Engineer: The surface this nanobody covers on the U6 snRNA-associated Sm-like protein LSm8 spans several strands, a helix and nearby loops.

The target sequence is: MTSALENYINRTVAVITSDGRMIVGTLKGFDQTINLILDESHERVFSSSQGVEQVVLGLYIVRGDNV

The starting nanobody is: EVQLLESGGGEVQPGGSLRLSCAASGFTLRSSFASWYRQAPGKQREWVSTIRINGITNYAESVKGRFTISRDNAKNTLYLQMSSLRAEDTAVYYCAAINSFIVHVEDDDDDIFQYWGQGTLVTVKP

Predicted structure:
Amino acid sequence: MTSALENYINRTVAVITSDGRMIVGTLKGFDQTINLILDESHERVFSSSQGVEQVVLGLYIVRGDNV
Amino acid sequence: EVQLLESGGGEVQPGGSLRLSCAASGFTLRSSFASWYRQAPGKQREWVSTIRINGITNYAESVKGRFTISRDNAKNTLYLQMSSLRAEDTAVYYCAAINSFIVHVEDDDDDIFQYWGQGTLVTVKP
């Protein structure tokens, strides 16, 4: 698992969290518990009022227990 | 081998109903982020509805209250129940899914979904 994540370093990724969010950003780092550091990130929000929108997050850590 | 196969499209009168199905093979829909999209002739593909891995659903404003997305985990099938159909709902409908917690994003927001079906045509006669 963690070795496969090396292929994503410095690439733009979409991360799907267990609570259903989609976080898009550049993967800058990870650890063995799959905590992810995303740079220049945003949440892609699927909403009923506007369809799909982006909410800027900047530097964001996705916790491993939320993946 | 992962496949998504849409079915249930056809011709319907305005105000009518159809249920689209998207049978998944090669992965489990229960743990996936899945959506329906549609594309009318000469237009860009547009988002219709999403069901998240936790079961929360979202709808585009143009279909809210008329369409219902659902998932049958026993049949590994995604559904779109369409009612009160209008001429503007005429399009090829596609299902799409992500079966991973992380995917590369190559371009803008367009192709984040790993898997797409071939589409099923819905025609609402004027």

Analyst: The nanobody's CDR3 loop pairs backbone to backbone with a target strand at T12, A14 and I16, while CDR1, CDR2 and the framework surround target F46. All structures and outcomes here are computed predictions, not measurements. Each trial modifies the best design so far and is compared with it.

Engineer: What does I53→L/T57→I do in the binder?

Analyst: Computed binding is about unchanged, so neither replacement is kept. Isoleucine 53 rests against target I16 and S18, whereas leucine only grazes that area. Position 57 has no steady target contact either way.

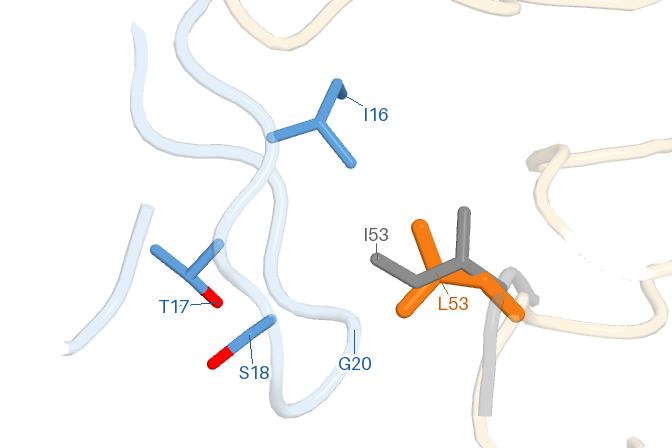
Binder I53→L, with the old side chain gray, the new one orange, and target I16, T17, S18 and G20 blue. Throughout, dashed lines are the polar contacts of just the one model drawn; the discussion ignores those that don't recur across predictions.

Engineer: And R52→Y/H104→T?

Analyst: The pair is predicted to destabilize the complex. Position 52 still meets target G20, and 104 still meets target Y8 and R11, so the contacts don't explain the decline.

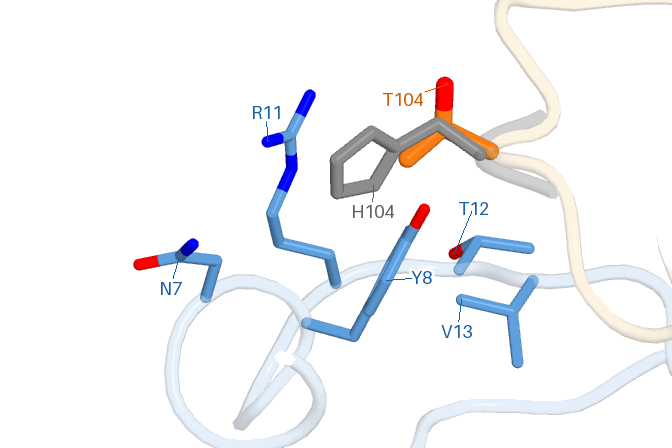
H104→T beside target Y8 and R11.

Engineer: What about F101→L/I112→L?

Analyst: That is computed to be very unfavorable. Binder F101 lies against target I34 and V67, and binder I112 against target M22. The variant cannot be placed reliably, leaving its contacts unknown.

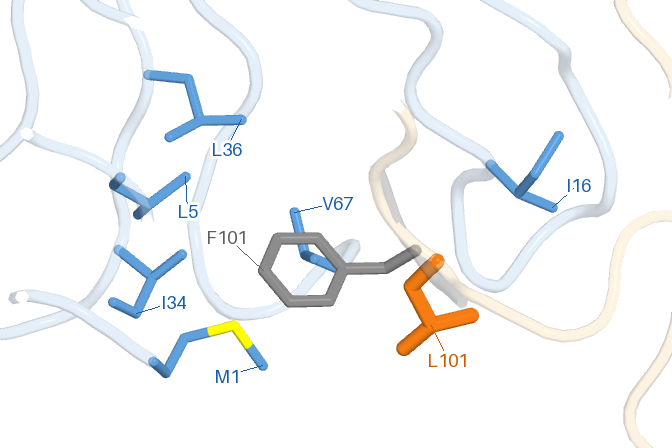
F101→L near target I34 and V67.

Engineer: How does I53→L/H104→R/D109→P fare?

Analyst: It is predicted to be harmless, but brings no gain and is not kept. Leucine 53 retains target I16 but not S18, and proline 109 gains a backbone hydrogen bond to target R44. Arginine 104 keeps target Y8 and R11 while bringing positive charge close to the latter, so gains and costs may cancel.

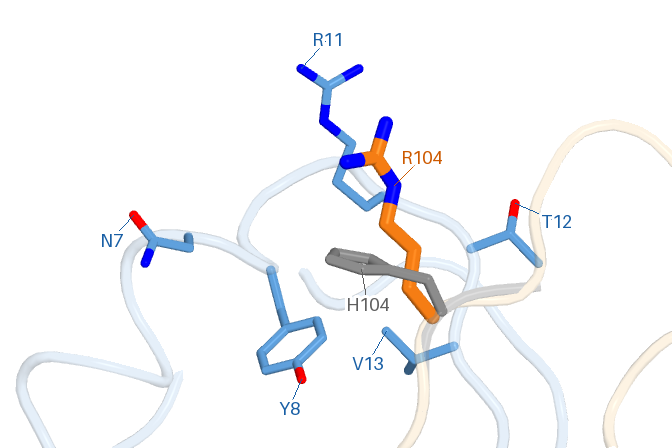
H104→R with target Y8 and R11.

Engineer: What happens with H104→L/E106→D/I112→V?

Analyst: Computed binding goes up, and all three carry forward. Leucine 104 keeps target Y8 and R11, perhaps suiting the ring and the arginine's hydrocarbon stem. Valine 112 touches target A14 as well as M22, while 106 has no lasting contact. No replacement can be credited alone.

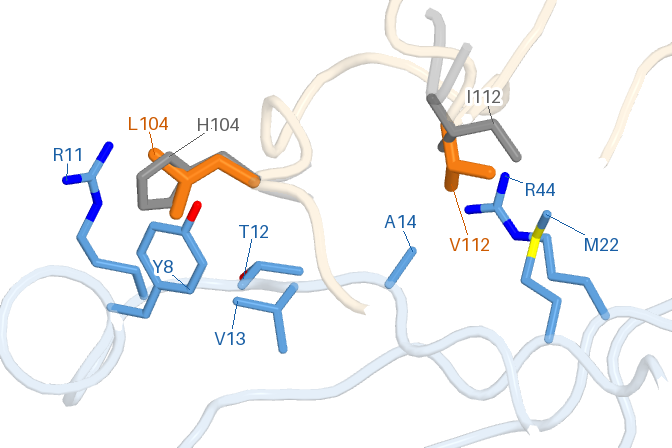
H104→L/I112→V with target Y8, R11, A14 and M22.

Engineer: And R52→Q/D110→H/V112→I?

Analyst: This variant is predicted to bind more weakly. Glutamine loses the hydrogen bonds that binder R52 now makes to the backbone of target G20 and F46, and 110 loses its backbone bond to target R44. Isoleucine 112 trades target A14 for R44. The missing bonds may account for the drop.

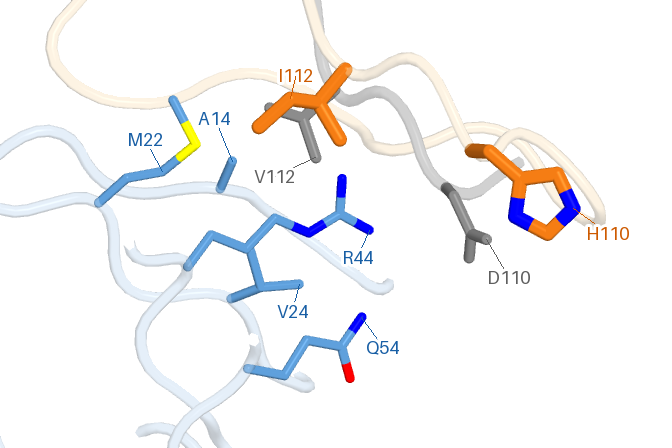
V112→I/D110→H near target A14, M22 and R44.

Engineer: What does N58→D/D109→P give?

Analyst: It is computed to be roughly neutral and is set aside. Aspartate 58 stays against target F46 but loses the hydrogen bond to its backbone. Proline 109 gains a backbone bond to target R44, possibly compensating.

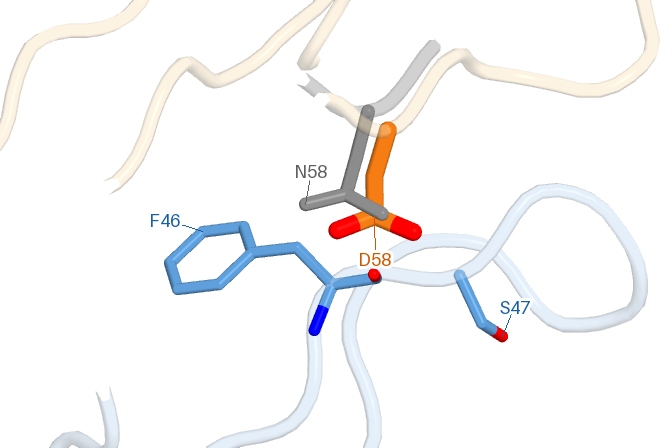
N58→D beside target F46 and S47.

Engineer: How about F33→R/V112→A?

Analyst: Computed binding goes down sharply. Binder F33 spans target I16, M22 and F46. Arginine keeps only F46, adding a hydrogen bond to the backbone of target G20, and alanine 112 loses target A14. A charged group probably suits this greasy patch poorly.

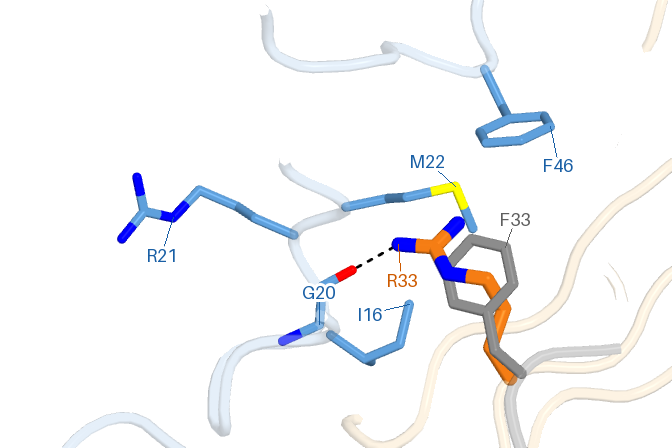
F33→R among target I16, G20, M22 and F46.

Engineer: And A34→M/I102→L?

Analyst: Predicted binding stays about level, so neither is adopted. Position 34 makes no steady target contact. Leucine 102 loses target L5 but holds Y8, V13 and V15, suggesting that a similar hydrophobic side chain can serve.

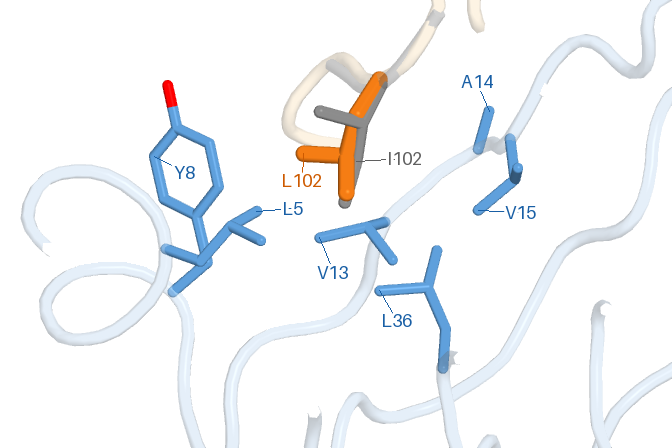
I102→L with target L5, Y8, V13 and V15.

Engineer: What comes of F101→M/I102→M/L104→Y?

Analyst: Together they are predicted to be harmful. Methionine 101 loses target I34, methionine 102 exchanges target V15 for L36, and tyrosine 104 adds a hydrogen bond to the backbone of target N7. Flexible methionines may fit less snugly.

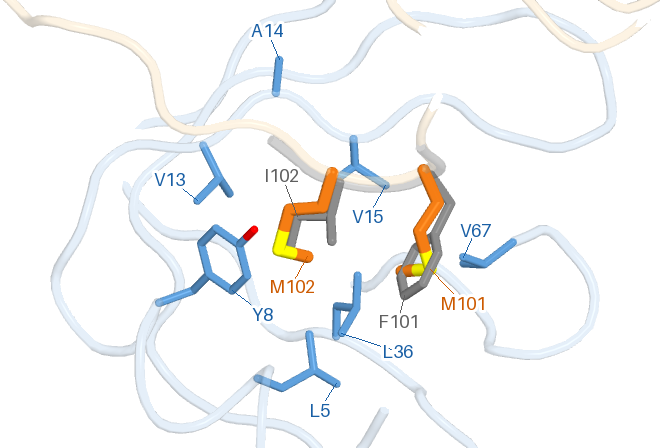
I102→M/F101→M near target V15, L36 and V67.

Engineer: And R52→L/I102→P/D107→S?

Analyst: They are predicted to destabilize the complex greatly, and no trustworthy arrangement emerges. Beforehand, binder R52 hydrogen-bonds to target G20 and F46, and binder D107 to target T12. Position 102 lies in the pairing stretch of CDR3, which proline could distort.

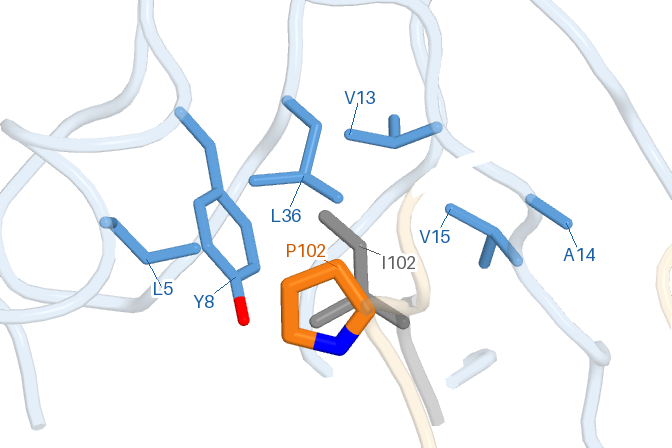
I102→P beside target L5, Y8, V13 and V15.

Engineer: What about F33→Y/I102→T?

Analyst: The variant is predicted to bind far more weakly, with its placement uncertain. Both replacements bring hydroxyl groups to hydrophobic sites, 33 by target M22 and F46, and 102 by target V13 and V15. Burying these without partners may be costly.

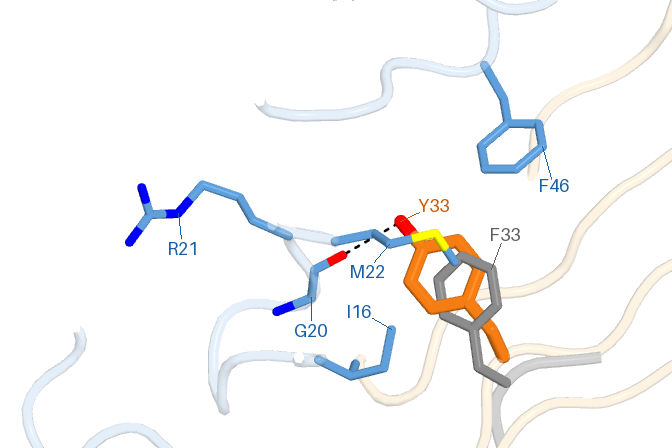
F33→Y with target I16, M22 and F46.

Engineer: How does F33→V/V103→L turn out?

Analyst: It is computed to be strongly unfavorable, with no dependable structure to inspect. Binder V103 had paired with the backbone of target A14. Valine at 33 is probably too short to bridge target I16, M22 and F46.

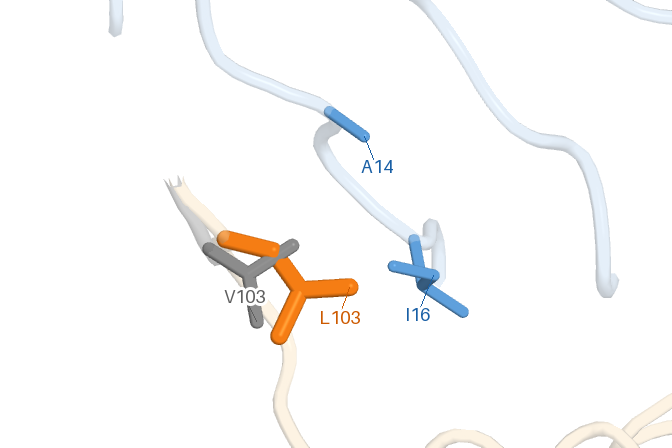
V103→L near target A14 and I16.

Engineer: And Y59→T/F101→L/V103→I?

Analyst: Computed binding falls steeply. Positions 101 and 103 keep their backbone bonds and 59 remains marginal, but leucine 101 loses target I34, and binder K64 lets go of target S48. Strand pairing alone seems insufficient.

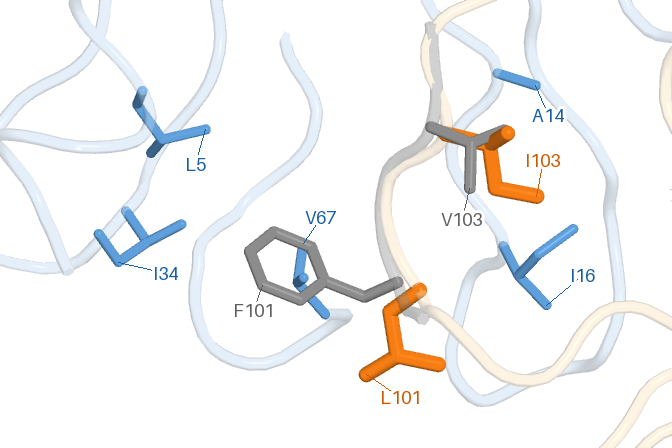
F101→L/V103→I with target A14, I16, I34 and V67.

Engineer: What does F101→W/F113→Y do?

Analyst: It is predicted to stabilize the complex and becomes the best design so far. Tryptophan keeps target I34, V67 and the backbone bond to I16, and adds target L5 and L36. Position 113 only skims target F46 either way, so the larger ring at 101 is the likelier cause, though this trial doesn't separate them.

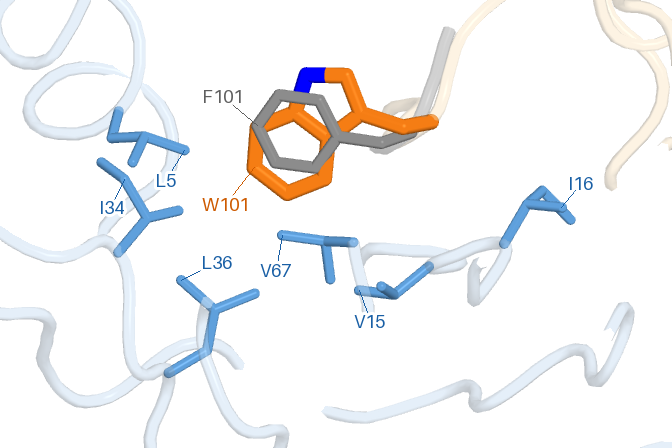
F101→W among target L5, I34, L36 and V67.

Engineer: And F33→V/R52→Q?

Analyst: That pair is predicted to be very harmful. Valine loses target M22 and F46 and merely brushes I16, while glutamine loses the hydrogen bond to target G20. Binder I53 also loses its packing, suggesting the surrounding region loosens.

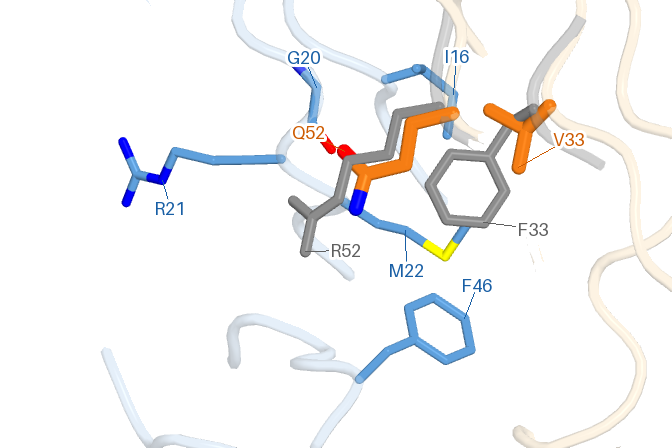
F33→V/R52→Q near target I16, G20, M22 and F46.

Engineer: What about I53→T/T57→L?

Analyst: This design is predicted to bind more tightly, and both replacements carry forward. Threonine 53 keeps target I16 but drops S18, and 57 still has no steady contact. The contacts offer no clear reason for the gain.

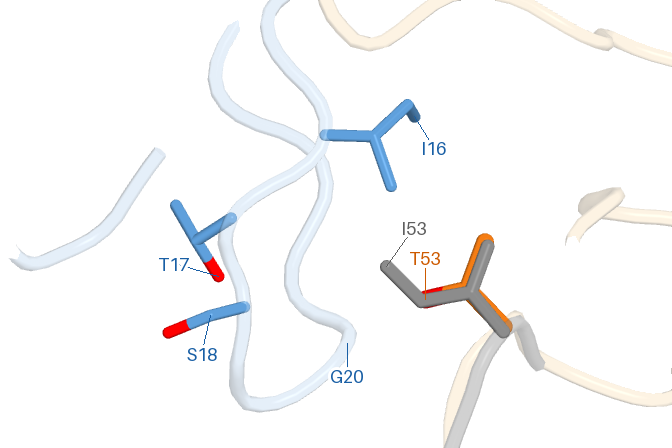
I53→T beside target I16 and S18.

Engineer: How does I98→L/V103→I fare?

Analyst: Computed binding goes down. Position 98 still touches target I16, and 103 keeps its packing and backbone bond with target A14. Side-chain shape may matter, but the contacts don't show how.

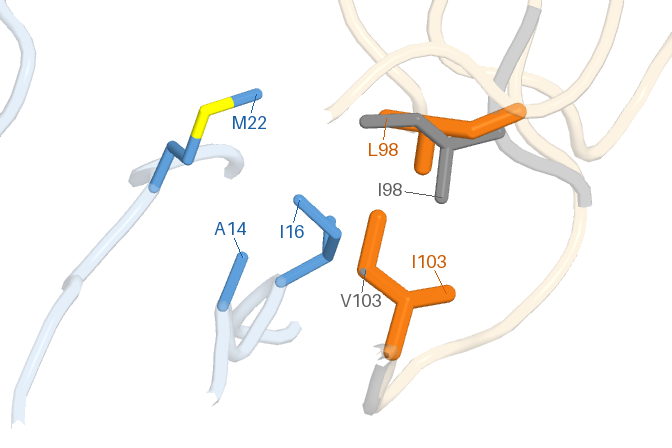
V103→I/I98→L with target A14, I16 and M22.

Engineer: And W101→F/D109→P?

Analyst: The pair is computed to be unfavorable. Phenylalanine gives up target L5, V15 and L36, although proline bonds to target R44 and binder D106 gains a salt bridge with target R11. Since D109→P also appears in neutral trials, the smaller ring is probably responsible.

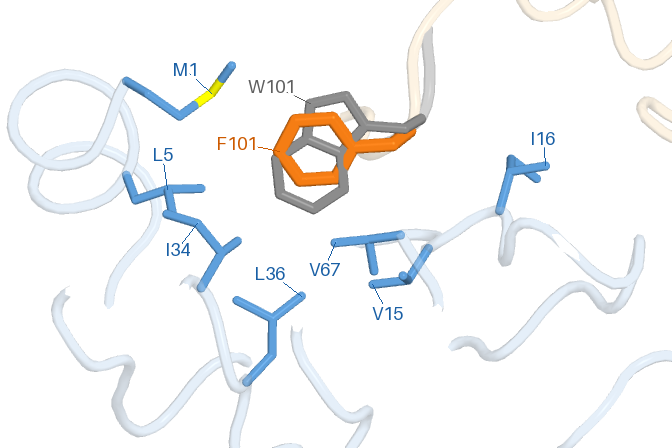
W101→F among target L5, V15, I34, L36 and V67.

Engineer: Which design is best overall?

Analyst: The one carrying I53→T/T57→L/F101→W/H104→L/E106→D/I112→V/F113→Y, which is predicted to bind far more tightly than the start.

Its sequence is: EVQLLESGGGEVQPGGSLRLSCAASGFTLRSSFASWYRQAPGKQREWVSTIRTNGILNYAESVKGRFTISRDNAKNTLYLQMSSLRAEDTAVYYCAAINSWIVLVDDDDDDVYQYWGQGTLVTVKP

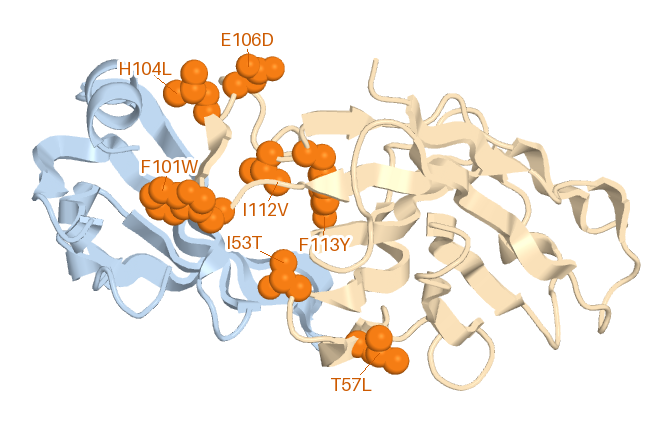
The whole final complex, with the target pale blue, the binder pale orange, and side chains that differ from the start as orange spheres.

Engineer: What does this target want from a binder?

Analyst: The predictions favor a CDR3 whose backbone at 101, 103 and 105 pairs with target I16, A14 and T12, and whose side chains are hydrophobic. That means tryptophan at 101 for the pocket around target L5, I34, L36 and V67, isoleucine or leucine at 102, and leucine at 104 against target Y8 and R11. Compact valines at 103, 105 and 112 surround target A14.

They also favor phenylalanine at 33 across target I16, M22 and F46, supported by binder W47 and I98, and retaining arginine at 52. Because the replacements come in groups, individual preferences remain inferences. The predictions argue against shrinking 101, putting proline or a polar residue at 102, or making 33 smaller, more polar or charged.